Scientist: The target is a bacterial DUF3224 domain-containing protein, or possibly one domain of it. Its site is mostly strands, offering methionines, valines and a tyrosine, bordered by loops.

The target sequence is: MSQQHVAGPFDVTVTPQGQPEVRDGVTTGRMAIDKRYHGELEGTGVGEMLSAMTTTEGSAGYVAIERVSGTLQGKRGSFVVQHSGTMARGAQALSITVVPDSGTGELAGIAGTMHIRIEERKHFYEFDFILPQA

The starting minibinder is: DEEDDDDLSDEEVEELLKEFKRLFKELKKRAKDNPEIKDLVKKFPFAMPVYLFFGDLSLVKKFIKLAKKFQ

Structure prediction before any mutation:
């Protein structure tokens, strides 16, 4: 099986849910993620996010689970990705990977990783994936 | 339905973030004396991290709009 690559723009809105908690200077919270993917991945991303920020400027972290639903190069289905993101005084590290065996429909068996690229304040996904042969 | 951030210049984004930081700092100081201000400040602590991780200015913009009611 060979790895495929798609890229395109997406829109995202992140919405606070409930009340943040502050404990010993660290704030934790819950947020909803709503994305619209465009291009060869066309569809929606709906997710939930747990986040933390500290008193150090530019330091924060989050984890999330996001269900992506729509079409990938014309194949219809869904899959789930898990996020882990950190920022350490401005230095960002981000991992977004497909949850094993989360693919449905024509996307059954999908595995892969997604990257986010920001170019002139526009958000682009880059998705590297493998689909089993039918 | 969302404001198009693609039309903002780097300078315009920088001014928006500067305004957010100014208003958030000001209202945080007043929060202990005003329950409406306290509630507003408690809802938006993640506005800057959301921008930094996702490039999403919606929370920053929403805070500024609501915060101006207390100017």

Colleague: All structures and binding effects here are computed predictions rather than measurements. The binder's third helix, including Phe46, Val50, Phe53 and Phe54, lies against those strands.

Scientist: Assume the binder's Ser9 goes to Thr, Phe53 to Met and Asp56 to Thr. Is binding predicted to drop?

Colleague: No, it's predicted to rise. Binder Met53 touches less than the ring did but keeps target Tyr62, Thr86 and Met87. Thr56 hydrogen-bonds to the target backbone at Val12, where Asp56 used Val14, and Thr9 grazes target Arg121. Shedding a charge beside nonpolar valines may help, though no replacement is isolated. This becomes the working design.

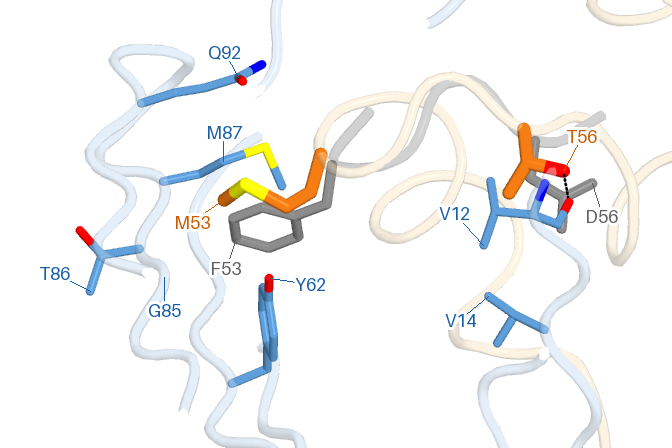
Binder Phe53 to Met and Asp56 to Thr, with old side chains gray, new ones orange, and target residues including Val12, Tyr62 and Met87 blue. The close-ups each come from a single predicted structure, whose polar contacts are dashed; some don't hold up in repeat predictions, and the text doesn't count them.

Scientist: How does Leu8 to Phe alter recognition of the target?

Colleague: Predicted recognition is essentially unchanged. This loop leucine only brushes target Arg121, and phenylalanine finds no lasting partner. Leu8 stays.

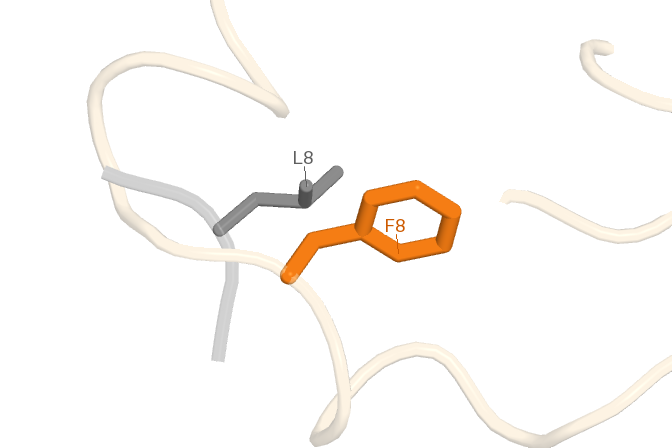
Binder Leu8 to Phe, with no target residue near enough to draw.

Scientist: Would Asp6 to Lys with Phe46 to Leu hurt the binder's grip?

Colleague: Yes, predicted binding weakens sharply. The variant can't be placed reliably, so its contacts are unknown. Lysine should relieve repulsion between Asp6 and target Asp11, but Phe46 covers a broad patch including target Thr27, Gly29, Met31 and Met53. Leucine may be too small to replace that flat ring. Neither is kept.

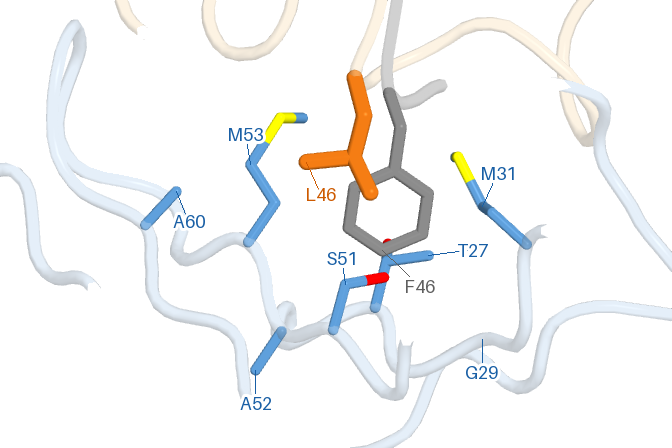
Binder Phe46 to Leu amid target Thr27, Gly29, Met31 and Met53.

Scientist: Do Ser58 to Ala, Leu59 to Phe and Lys62 to Phe weaken binding?

Colleague: Yes, greatly, in the prediction, and the binder's position becomes uncertain. Alanine lacks the hydroxyl with which Ser58 probably bonds to the target's Val14 backbone. Rings might also crowd the strand where Leu59 meets target Val14 and Pro16, and Lys62 skims Thr15. The working design stands.

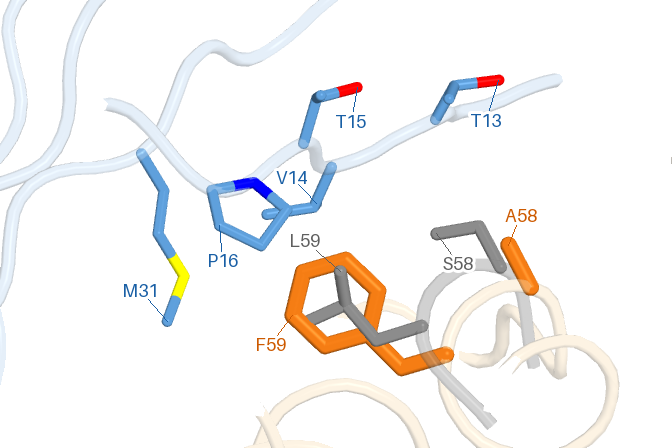
Binder Leu59 to Phe and Ser58 to Ala beside target Thr13, Val14 and Pro16.

Scientist: Suppose we introduce Asp10 to Asn, Phe46 to Leu and Phe54 to Trp. Is binding predicted to fall?

Colleague: Yes, it's predicted to fall, and no dependable arrangement emerges. Asparagine can't retain Asp10's salt bridge to target Arg121, position 46 again loses its ring, and tryptophan adds bulk where Phe54 meets target Met49 and Tyr62. Any could contribute, and all are dropped.

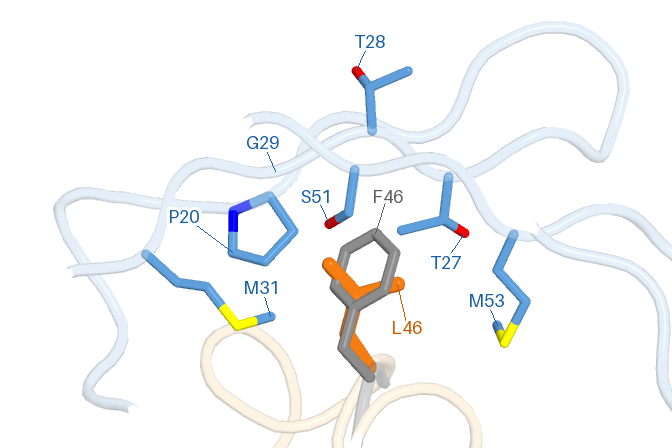
Binder Phe46 to Leu near target Pro20, Thr27 and Met31.

Scientist: What do Asp6 to Phe, Phe46 to Val and Phe54 to Tyr do to recognition?

Colleague: It's predicted to worsen markedly, with no trustworthy placement. Valine could cover even less of Phe46's patch, while tyrosine brings a hydroxyl into Phe54's largely nonpolar surroundings. Removing Asp6's charge doesn't rescue the combination. Phe46 looks important, although it never changed alone, and we keep the working design.

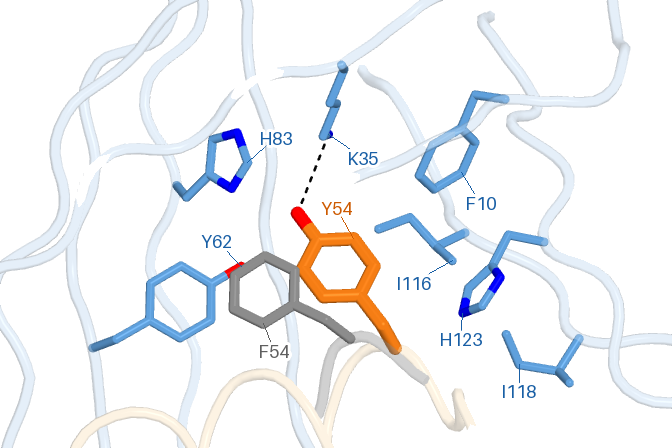
Binder Phe54 to Tyr among target Tyr62, His83, Ile116 and His123.

Scientist: Would Lys42 to Ile, Phe54 to Trp and Ser58 to Val loosen the grip?

Colleague: Yes, binding is expected to weaken. Trp54 reaches more target residues and hydrogen-bonds to Tyr62, but loses the backbone bond to His123. Val58 gives up the bond to target Val14, while position 42 stays peripheral. Binder Phe46, Pro49 and Val50 each lose a contact, so the larger ring may be levering their helix away. None carries forward.

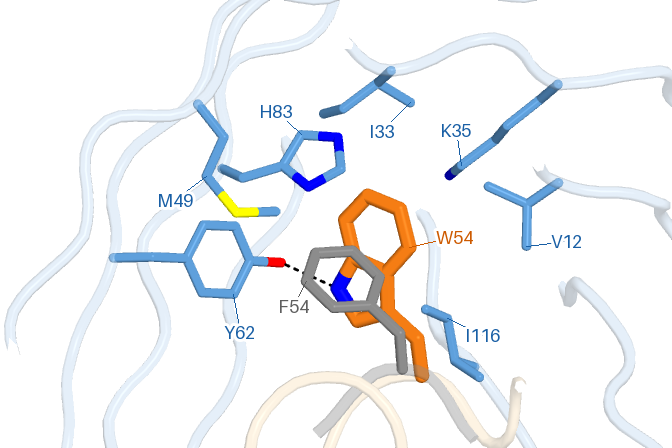
Binder Phe54 to Trp among target Val12, Ile33, Met49 and Tyr62.

Scientist: Do Asp39 to Lys, Leu52 to Arg and Leu59 to Val weaken binding?

Colleague: No, they're predicted to strengthen it. Arg52 keeps leucine's contact with target Met87 and its backbone bond to Gln92. Val59 still meets target Val14 and Pro16, Lys39 remains marginal, and binder Phe54 picks up target Val14. Such similar contacts explain little, though added positive charge may suit this acidic target. All three join the working design.

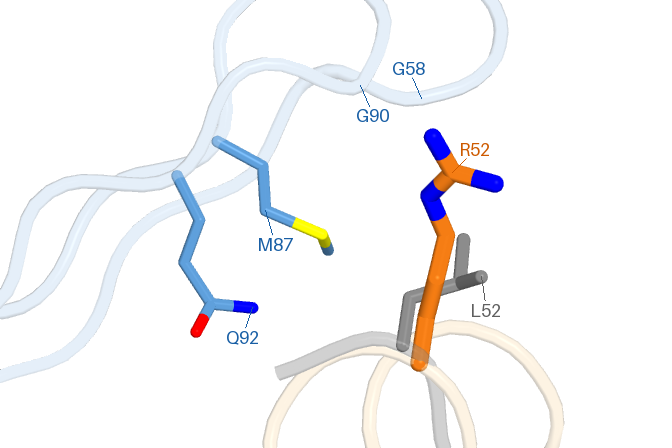
Binder Leu52 to Arg beside target Met87 and Gln92.

Scientist: Assume Lys42 to Glu, Val50 to Ala and Thr56 to Ser. Is binding predicted to drop?

Colleague: Yes, it's predicted to drop. Ala50 no longer reaches target Met31, and Ser56 keeps the hydrogen bond to target Val12 but loses the packing against it. Glu42 stays at the fringe, while binder Lys43 and Phe44 lose target Pro16. Trimming methyl groups plausibly loosens the fit, so we discard these.

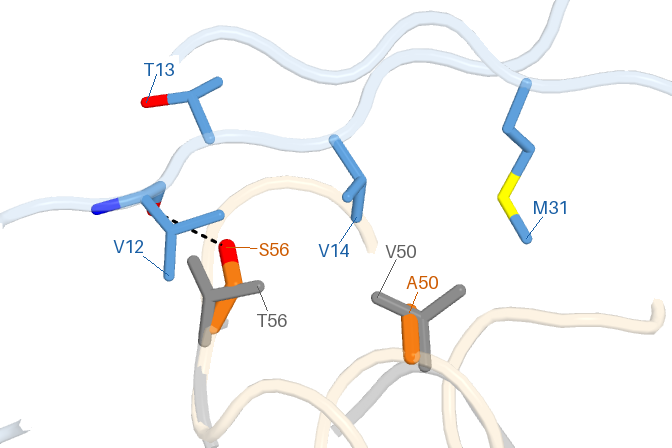
Binder Thr56 to Ser and Val50 to Ala near target Val12, Val14 and Met31.

Scientist: How does Lys62 to Gln change recognition?

Colleague: Predicted recognition improves. Lysine only grazed target Thr15, whereas glutamine rests against it and hydrogen-bonds to the Val14 backbone. An amide can both donate and accept hydrogen bonds, which probably suits this exposed strand. Gln62 enters the working design.

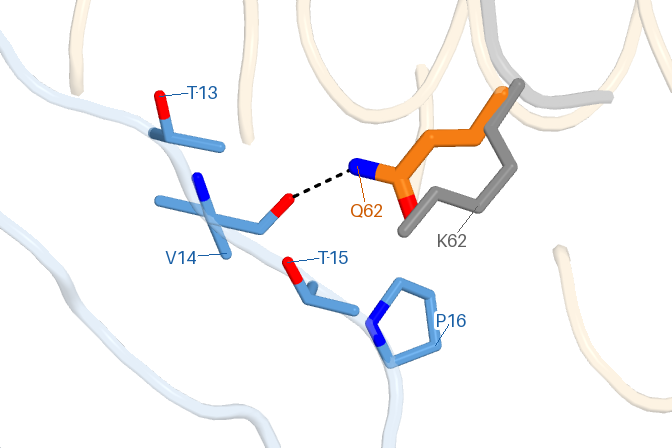
Binder Lys62 to Gln beside target Val14 and Thr15.

Scientist: Would Gln62 to His hurt the grip?

Colleague: Yes, it should weaken binding, by prediction. Histidine loses the bond to target Val14 and merely skims Thr15 and Pro16. Its rigid ring probably can't reach as the flexible amide does. Gln62 remains.

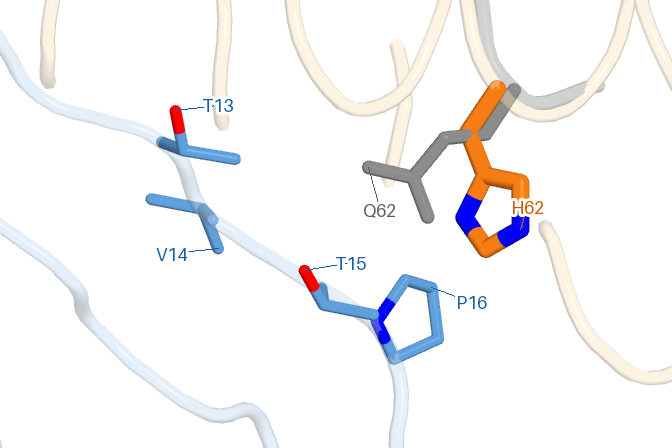
Binder Gln62 to His near target Val14, Thr15 and Pro16.

Scientist: Do Leu8 to Val and Val50 to Leu weaken binding?

Colleague: Yes, the predicted loss is large. Leu8 by now makes a backbone hydrogen bond to target Arg121, which Val8 lacks. Leu50 adds target Met49 to Val14 and Met31, but may overfill the space. With alanine also faring poorly, valine seems the best size, though neither round isolates it. Both replacements are dropped.

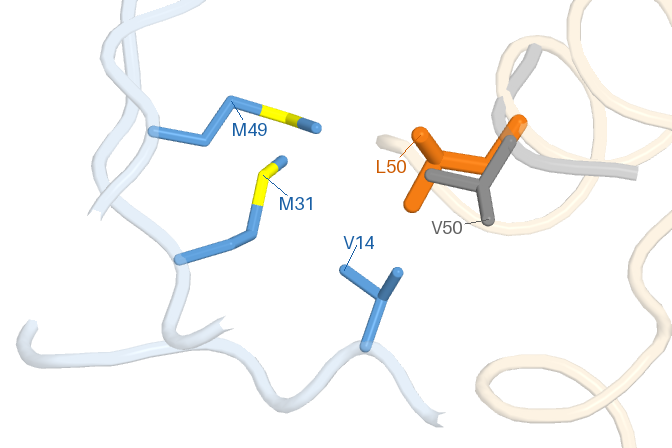
Binder Val50 to Leu against target Val14, Met31 and Met49.

Scientist: If the binder's Met53 goes to Val, is binding predicted to fall?

Colleague: Yes, it's predicted to fall. Methionine lies across target Tyr62, Gly85, Thr86 and Met87, while valine makes only glancing contacts. The short, branched side chain apparently lacks the reach, so methionine stays.

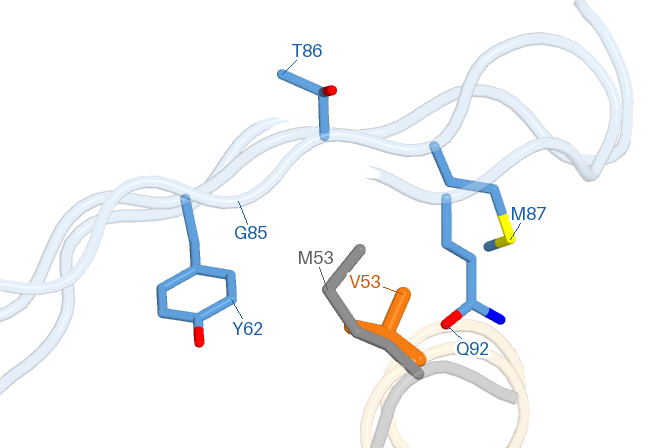
Binder Met53 to Val facing target Tyr62, Thr86 and Met87.

Scientist: How do Phe54 to Leu and Leu66 to Lys affect recognition?

Colleague: It's predicted to improve. Leu54 preserves the contacts with target Met49 and Tyr62 and the backbone bond to His123. Neither residue at 66 steadily touches the target, so contacts don't explain the gain. Leucine may fit more easily, or lysine may suit a solvent-facing position. The working design takes both.

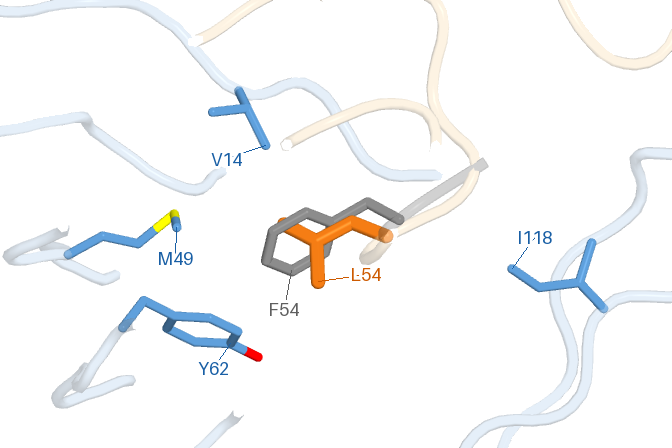
Binder Phe54 to Leu near target Met49, Tyr62 and Ile118.

Scientist: Would Phe44 to Tyr hurt the grip?

Colleague: No, predicted binding holds about steady. Either ring rests on target Pro16, and the hydroxyl finds no target partner. We keep Phe44.

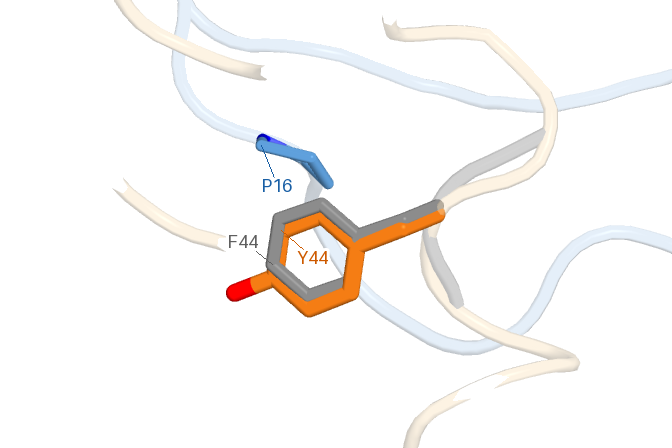
Binder Phe44 to Tyr beside target Pro16.

Scientist: Do Lys42 to Leu, Lys43 to His and Ser58 to Gly weaken binding?

Colleague: Yes, they're predicted to weaken it severely. His43 trades contact with target Pro16 for a hydrogen bond to the Gly18 backbone, and Leu42 stays peripheral. Gly58 loses both target Thr13 and the bond to Val14, and binder Gln62 slips off target Thr15. Glycine may also destabilise its helix. None is kept.

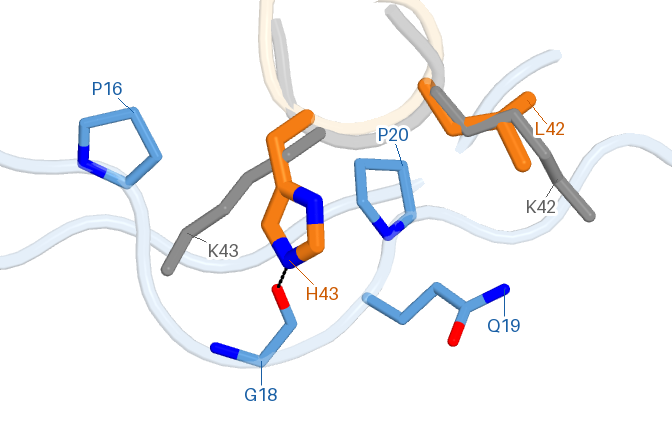
Binder Lys43 to His and Lys42 to Leu near target Pro16, Gly18, Gln19 and Pro20.

Scientist: Which design comes out best overall?

Colleague: The working design that gained Leu54 and Lys66. It's predicted to bind far better than the start, with a confidently modelled interface.

Its sequence is: DEEDDDDLTDEEVEELLKEFKRLFKELKKRAKDNPEIKKLVKKFPFAMPVYRMLGTLSVVKQFIKKAKKFQ

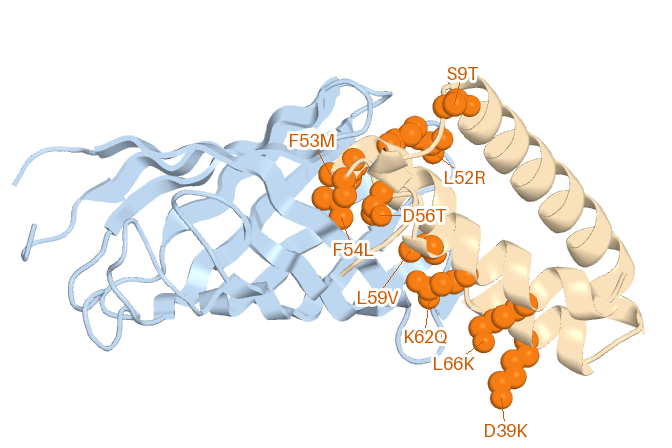
The whole final complex, with the target pale blue, the binder pale orange and side chains differing from the start as orange spheres.

Scientist: So what does this target want from a binder?

Colleague: The predictions favor a closely fitted nonpolar core: binder Phe46 over target Gly29 and Met31, Val50 between target Val14 and Met31, a long methionine at 53 against target Tyr62 and Met87, and leucine at 54 beside target Met49. Along the target's strand from Val12 to Pro16, they favor Thr56, Ser58 and Gln62 for hydrogen bonds to its backbone, with Val59 alongside. At the rim, binder Asp10 pairs with target Arg121, and in the final model binder Arg52 pairs with target Glu57.

They argue against valine at binder position 53 and histidine at 62. Less certainly, because those replacements came in groups, avoid shrinking Phe46, resizing Val50, enlarging position 54 or removing Ser58's hydroxyl.